# A nanobody against the helical face of an LprI domain

The chemical problem at this site is how to grip a helical surface crowded with charges and glutamines, with only scattered nonpolar patches among them. A binder has to cover those patches while finding partners for the polar groups it takes away from water. The target is a lysozyme inhibitor LprI N-terminal domain-containing protein from Undibacterium, possibly just one domain of it, and the binder is a nanobody.

Target sequence: MKLNSLFIRAVWCCVAVYPAQWSYAGEQPDELKIIAVQVHAMDTQYPVNSIHTNEEAESIVTQSEALQQRLQNWYVSAERHCYDLFFVNNCLKQIKIDRRQYLPTLQRMEIEAKAVQRQLRIIARDQELAQKQTK

Starting nanobody: EVQLVESGGGLVQAGGSLRLSCAASGFTLSNSSAYWYRQAPGKEREWVAAILIGGSTFYADSVKGRFTISRDNSKNTVYLQMNSLKPEDTAVYYCNVDRILPGFSITEYWGQGTQVTVSS

In silico complex, binder last:
């Protein structure tokens, strides 16, 4: 039986611990920290409007998709842990908050990278059509 | 466009039963986790039941043994069978889905809610 937890409150009777991180990172606290470090590193390297080449864009799409999958895998594991706690509702709220802390940054970089890829395909197609018109 | 539409709420006497439906359009529920929440007047929205992608189900202690969540993939619909209803179950019930797309985009969707009123 896992210890029933209470959010930041001494419930002296049957619940001994009520820490803020109790319901959030119970299964894999190190995994979310690892994701956070990698998201921050990518965000520092590729701030808004910094992606210009197809090579950069391909690398960012690959890295962002991998981190989003890793974040989702963390979320699924964290969710299953929530159902074993006393304060399930609070645990479910907190893991959604934790996911939202990193997900928008990853999505922003992926959207920008894919937009660059689309623009480069349009430029290449326009150049091909212009060459055919001069033949 | 993604839509979740709840139905099946109403007025019922204590001890009665209701079956709520949440019909999804614009995406396939079989690859999503689905949830029921409820909000009573003057209270925060609270979790009631979950059905995960693999089919595992979980229930809040207050409804365990009385409510059953299920999913019909052929109808793209999630259900909440509510038996032995109590006045304390009176609330607006909401369907909630976390959608995950190929190429990875997580979006949280909520239905409009359906009222359940249980009289003594």
């Amino acid at each position: 039986m896992k210890l029933n937890s209470l959010f930041i409150r001494a419930v002296w009777c049957c619940v001994a611990v009520y820490p803020a991180q109790w319901s959030y990172a119970g299964e894999q606290p190190d995994e979310l920290k690892i994701i956070a470090v990698q998201v921050h590193a990518m965000d520092t390297q590729y701030p808004v409007n910094s992606i210009h080449t197809n090579e950069e864009a391909e690398s960012i799409v690959t890295q962002s998709e991998a981190l989003q999958q890793r974040l989702q895998n963390w979320y699924v594991s964290a969710e299953r842990h929530c159902y074993d706690l006393f304060f399930v509702n609070n645990c479910l709220k907190q893991i959604k908050i934790d996911r939202r802390q990193y997900l928008p940054t990853l999505q922003r970089m992926e959207i920008e990278a894919k937009a660059v890829q689309r623009q480069l395909r349009i430029i290449a197609r326009d150049q091909e059509l212009a060459q055919k018109q001069t033949k | 466009e993604v839509q979740l539409v709840e139905s099946g709420g109403g007025l019922v006497q204590a001890g009665g039963s209701l079956r709520l439906s949440c019909a999804a359009s614009g995406f396939t529920l079989s690859n999503s986790s689905a949830y029921w929440y409820r909000q009573a007047p003057g209270k925060e929205r609270e979790w009631v039941a979950a059905i995960l992608i693999g089919g595992s189900t979980f229930y809040a202690d207050s409804v365990k043994g009385r409510f059953t969540i299920s999913r019909d993939n052929s109808k793209n619909t999630v259900y909440l069978q509510m038996n032995s209803l109590k006045p304390e179950d009176t609330a607006v019930y909401y369907c909630n889905v976390d959608r995950i797309l190929p190429g990875f985009s997580i979006t949280e969707y909520w239905g409009q809610g359906t009222q359940v009123t249980v009289s003594s």

All structures here are computed, and every verdict on binding rests on a predicted interface, with nothing measured. Numbering runs sequentially along each chain, without an antibody scheme.

At the start, the nanobody's framework W47 lies against target Y83, V88 and L92, and its E44 pairs with target K93. CDR2 gathers around target Y83, while CDR3 reaches along the target's glutamines and basic residues. Each round makes replacements in the nanobody and is compared with the best design so far.

## The CDR2 and CDR3 contacts

Round 1 changes F to W at position 58, in CDR2, and N to S at position 96, in CDR3. F58 rests on target Y83, and the binder's N96 only grazes the target's K96. Predicted affinity falls sharply, and no reliable bound arrangement emerges. The larger indole may not fit beside Y83, but either replacement could be responsible.

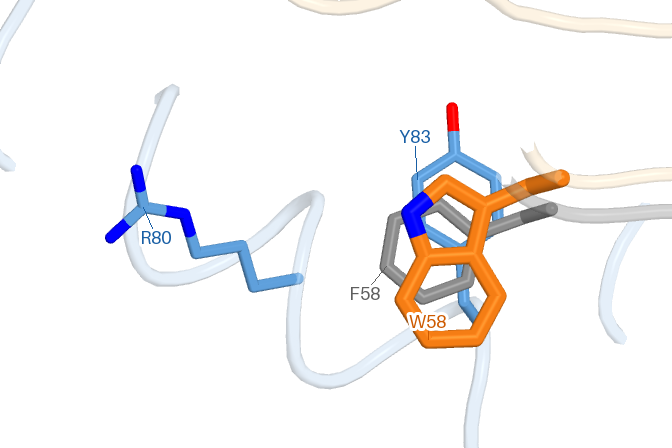
F to W at position 58 near target R80 and Y83, with the old side chain in gray, the new one in orange and target residues in blue. Each close-up shows one of several predicted models, with close polar atoms joined by dashes; the text goes by what most predictions agree on, which may be fewer bonds.

Round 2 makes two CDR3 replacements, I to W at position 106 and E to W at position 108. I106 lies against target Q72 and L103, and E108 forms salt bridges with target K96 and R100. The variant comes out far behind in the prediction, with no dependable placement on the target. Lost charge pairing and added bulk are both plausible causes.

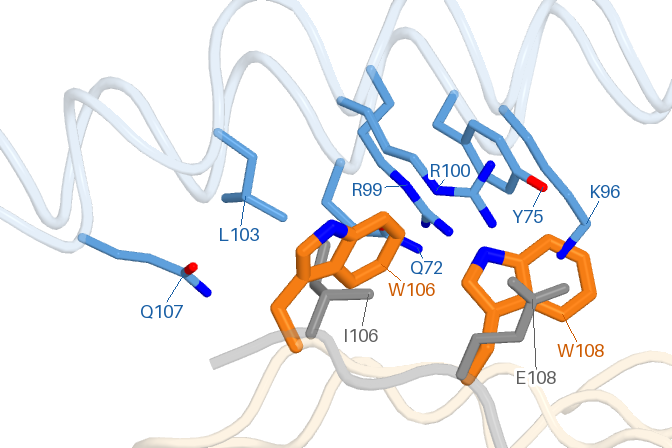
I to W at position 106 and E to W at position 108, overlaid on the earlier pose near target Q72, K96, R100 and L103.

Round 3 tries F to I at position 104, in CDR3, where the ring leans on target Q68 and Q72. Predicted affinity holds steady. I104 contacts target Q68 and Q69, which suggests that this polar stretch has no special need for an aromatic ring.

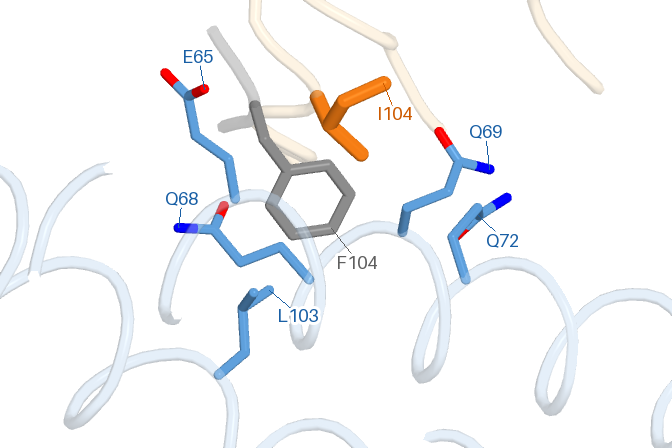
F to I at position 104, with target Q68, Q69 and Q72.

Round 4 combines D to L at position 98 with G to R at position 103, both in CDR3. D98 pairs with target K96 and R99, while G103 brushes target E65 and E110. The pair is expected to reduce affinity greatly, and the modelled complex becomes uncertain. Leucine cannot balance the basic residues, although the loss of a flexible glycine may also matter.

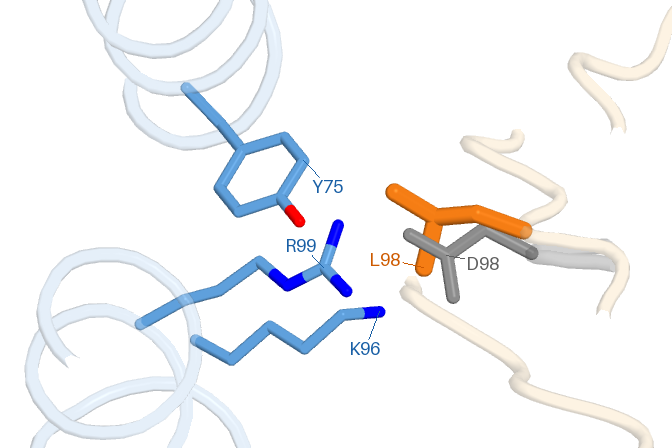
D to L at position 98, overlaid on the earlier pose near target Y75, K96 and R99.

In round 5 the only replacement is I to R at position 106, the residue against target Q72 and L103. Predicted affinity drops steeply, leaving no trustworthy pose. Arginine probably suits the leucine contact poorly, and it would bring positive charge toward target K96 and R99.

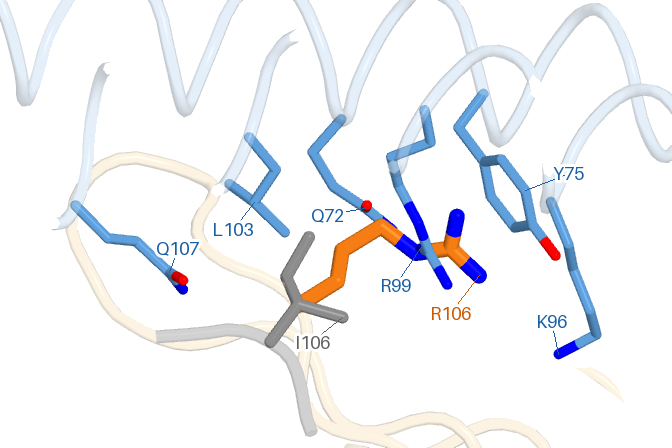
I to R at position 106, overlaid on the earlier pose near target Q72, K96, R99 and L103.

Round 6 changes F to Y at position 58, adding a hydroxyl to the ring that meets target Y83. The designs come out level in the prediction. Y58 keeps that contact, and the hydroxyl appears to add little.

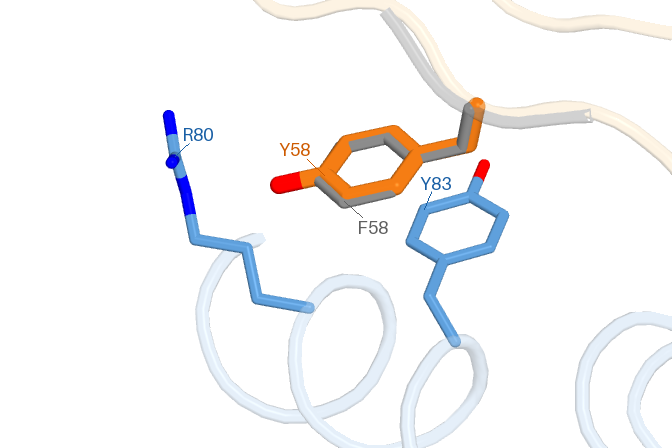
F to Y at position 58, beside target R80 and Y83.

Round 7 alters the same contact with target Y83, using F to I at position 58. This variant lands far behind in the prediction and finds no convincing binding position. Since tyrosine is tolerated, the likely requirement is a flat ring, which a branched aliphatic chain cannot imitate.

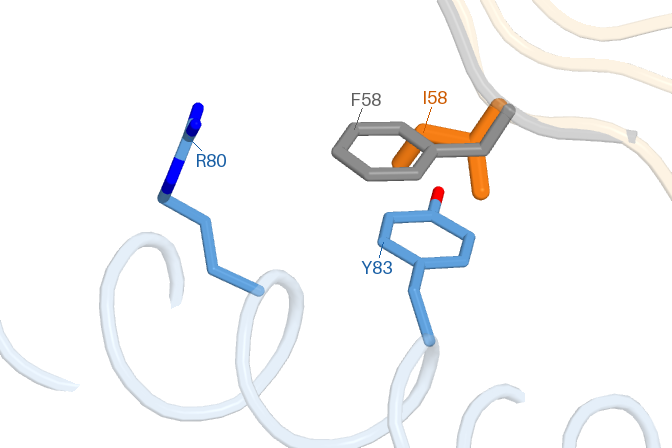
F to I at position 58, overlaid on the earlier pose beside target R80 and Y83.

Round 8 puts a smaller, more polar ring in place of the one on target Q68 and Q72, with F to H at position 104. Expected affinity is essentially unchanged. H104 only skims target Q68, so the original packing seems to bring little net benefit.

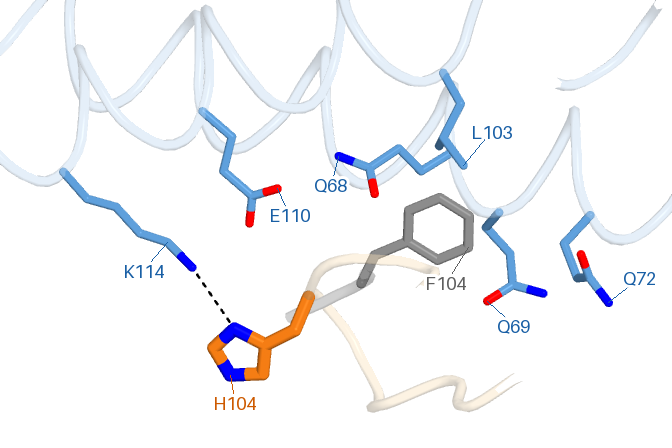
F to H at position 104, near target Q68, Q69 and Q72.

Round 9 pairs L to S at position 52, in CDR2, with S to R at position 105, in CDR3. L52 sits against target R80 and Y83, and S105 has only a glancing contact with target Q68. A large fall in predicted affinity follows, with the binder's placement unresolved. Serine may leave a gap, or arginine may crowd the loop, and this round cannot separate the two.

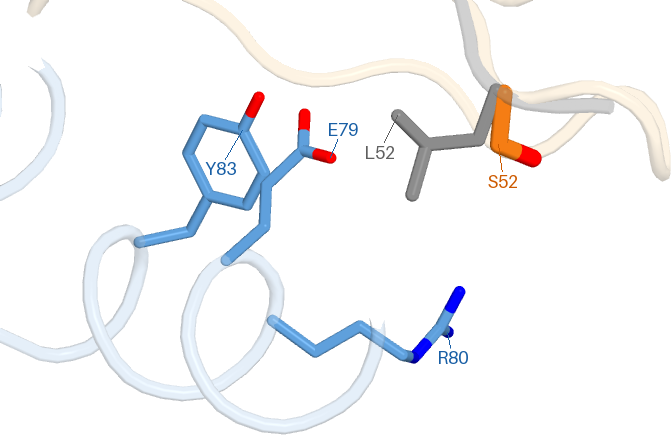
L to S at position 52, overlaid on the earlier pose near target E79, R80 and Y83.

## The tip of CDR3

Round 10 introduces G to I at position 103 and F to M at position 104. The glycine lies at the fringe of target E65 and E110, and the phenylalanine on target Q68 and Q72. Predicted affinity stays about where it is. I103 lightly touches target E110 and K114, and M104 settles against target E65 and Q68. The tip apparently accepts these nonpolar chains without profiting from them.

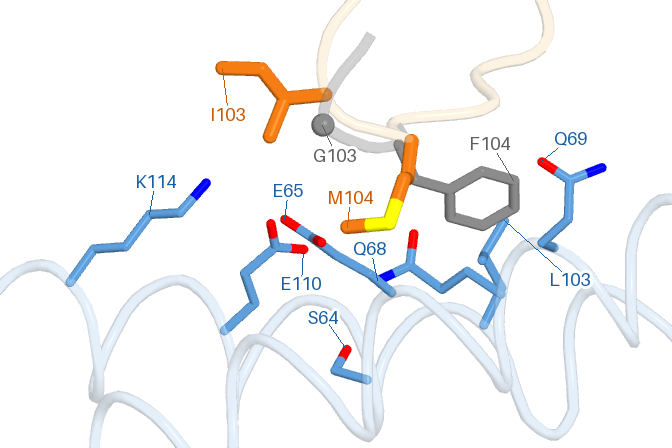
G to I at position 103 and F to M at position 104, with target E65, Q68, E110 and K114.

Round 11 acts on the same residues and contacts, with G to D at position 103 and F to H at position 104. The variant comes out behind in the prediction. D103 grazes target Q68 and E110, and H104 grazes target Q68 and Q69. Histidine alone was neutral, so suspicion falls on the aspartate, perhaps through repulsion from E110.

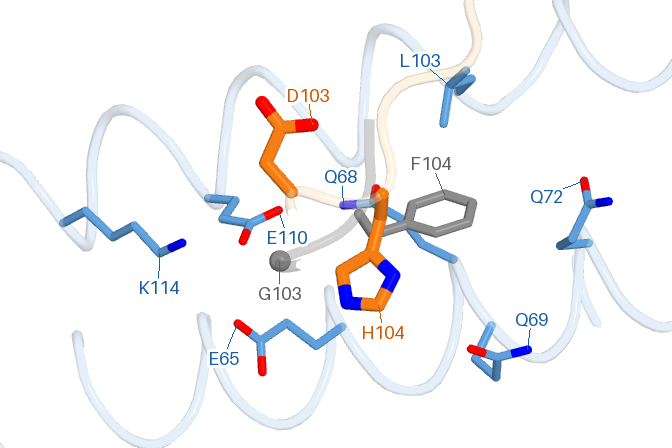
G to D at position 103 and F to H at position 104, near target Q68, Q69 and E110.

Round 12 removes the side chain that meets target Q68 and Q72, through F to G at position 104. Predicted affinity rises, and this becomes the best design so far. G104 makes a backbone-to-backbone hydrogen bond with target Q69, and the binder's E108 gains a salt bridge with target R99. Glycine may let the loop approach the helix in a way that the larger residues tried here do not.

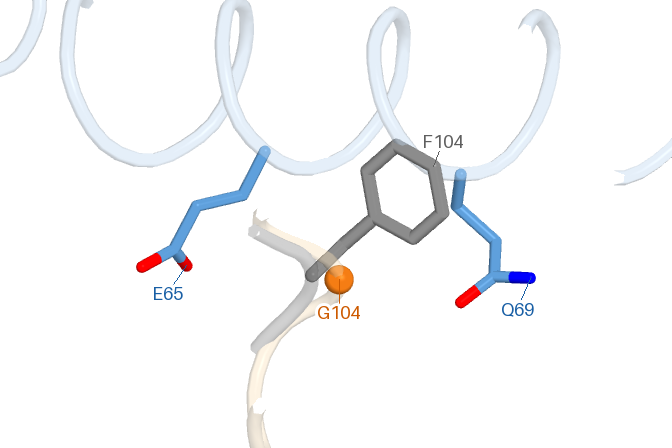
F to G at position 104 near target E65 and Q69, with the old binder overlaid on the new pose.

## Around target E79 and R80

With G104 carried forward, round 13 changes S to Q at position 56, a CDR2 residue with no consistent target contact. The prediction shows no real difference, and S56 stays. Q56 does reach target R80 with a hydrogen bond, but such a bond may merely replace one made with water.

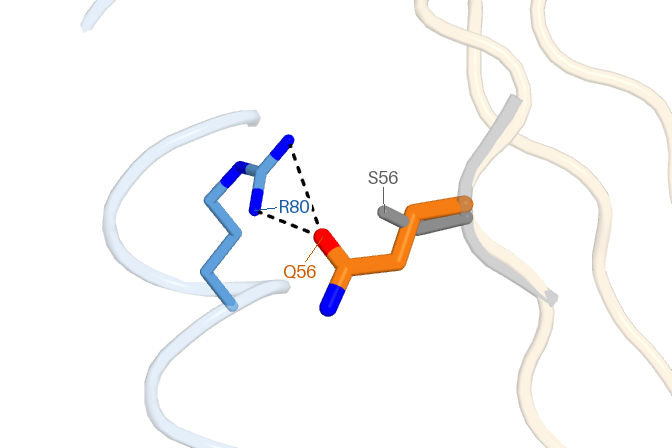
S to Q at position 56, with target R80.

Round 14 makes Y to R at position 35, in CDR1, and L to M at position 52. Y35 lies against target E79 and hydrogen-bonds to it, while L52 now only skirts target E79, R80 and Y83. Together they are expected to enhance affinity, and both enter the best design so far. R35 forms a salt bridge with E79, despite sitting near the like charge of target K96, and M52 packs against E79.

The wider interface shifts too. The binder's A50 gains contact with target Y83, its F58 with target R80, and its D98 hydrogen-bonds to target Q72. Meanwhile the binder's I100 leaves Q72, its I106 leaves target L103, and the G104 backbone bond disappears. The new charge pair is an appealing explanation, but neither replacement is tested alone.

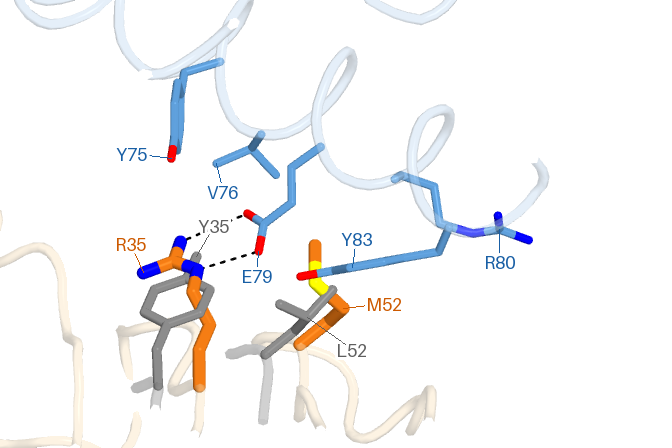
Y to R at position 35 and L to M at position 52, near target E79, R80 and Y83.

## The CDR3 acids and their surroundings

Round 15 applies D to N at position 98 and G to L at position 104. D98 now pairs with target R99 and both touches and hydrogen-bonds to target Q72. G104 hovers near target E65, Q68 and Q69. Predicted affinity falls a long way, and no credible pose remains. Asparagine keeps the shape but loses the charge, and leucine may obstruct the loop, so either could contribute.

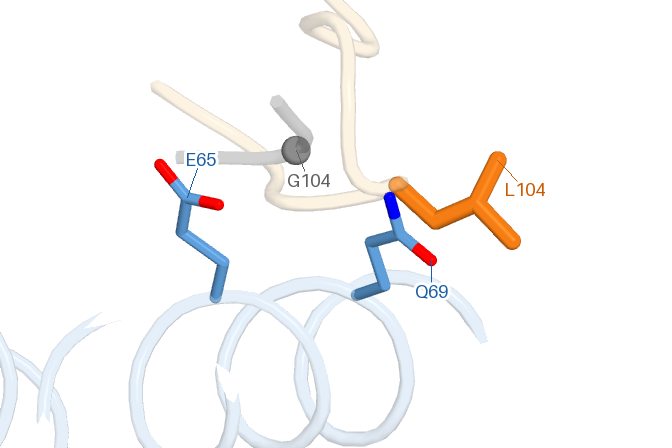
G to L at position 104, overlaid on the earlier pose near target E65 and Q69.

Round 16 combines G to R at position 103 with E to Y at position 108. G103 has a faint contact with target E65, and E108 bridges target K96 and R99. The combination is expected to reduce affinity severely, with no well-defined complex. Losing the acid is a likely cause, though arginine at 103 is never examined separately.

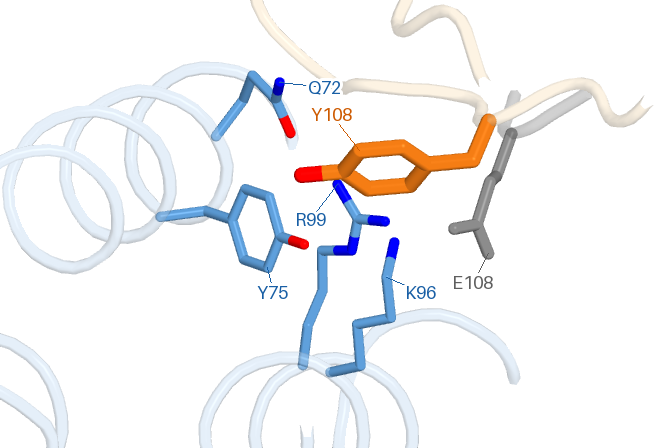
E to Y at position 108, overlaid on the earlier pose near target K96 and R99.

Round 17 tests D to Q at position 98 alone, altering the partner of target Q72 and R99. It comes out far behind in the prediction, without a reliable docking position. Glutamine is neutral and longer, so charge or fit could explain this. The missing carboxylate is common to every replacement tried here.

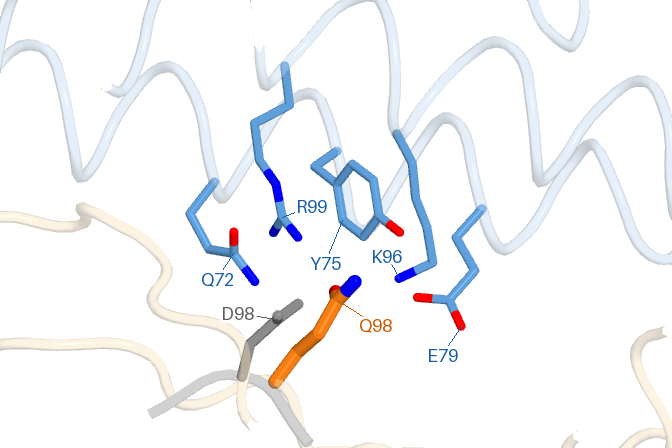
D to Q at position 98, overlaid on the earlier pose near target Q72, K96 and R99.

Round 18 makes R to Y at position 35 and F to N at position 58. R35 pairs with target E79, and F58 covers target R80 and Y83. Predicted affinity falls markedly. Y35 resumes its hydrogen bond and packing with E79, while N58 touches Y83 but not R80. The binder's I100 and I106 regain target Q72 and L103 respectively, but its A50 loses Y83 and its D98 loses Q72. Both the lost salt bridge and the lost ring may contribute.

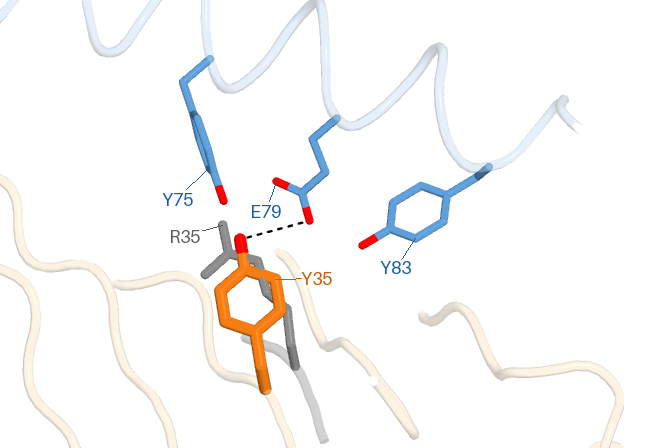
R to Y at position 35, with target Y75, E79 and Y83.

## What this target wants

The best design overall comes from round 14 and carries R35, M52 and G104. It comes out far ahead of the start in the prediction, with moderate confidence in the modelled interface.

Final nanobody: EVQLVESGGGLVQAGGSLRLSCAASGFTLSNSSARWYRQAPGKEREWVAAIMIGGSTFYADSVKGRFTISRDNSKNTVYLQMNSLKPEDTAVYYCNVDRILPGGSITEYWGQGTQVTVSS

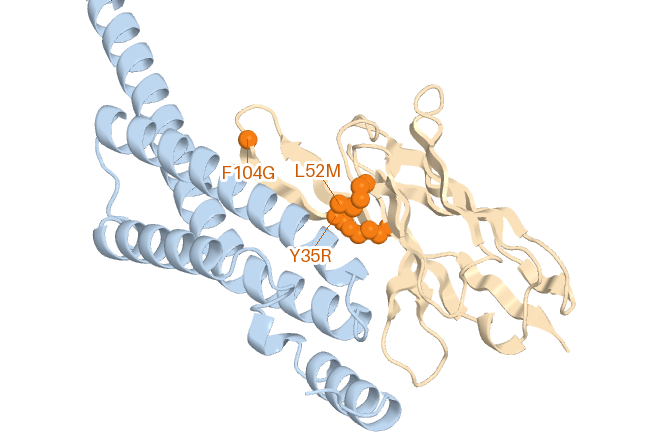
The final complex, with the target in pale blue, the binder in pale orange and side chains that differ from the start as orange spheres.

The predictions favor a flat ring, F or Y, at binder position 58 against target Y83. The binder's W47 and A50 share that patch, and its E44 pairs with target K93, though these three are never varied. They also favor keeping the binder's acids, D98 and E108, opposite the basic patch of target K96 and R99, with the evidence more direct for D98. Around target E79, the preferred combination is the binder's positive R35 with its flexible, nonpolar M52.

Along the target's glutamines, the predictions favor glycine at binder position 104 and keeping I106, which finally lies on target Q68 and Q72 and makes backbone hydrogen bonds to target Q68 and Q107. They disfavor removing the acids, losing the ring at 58, placing arginine at 106 and, probably, putting an acid at 103 near target E110.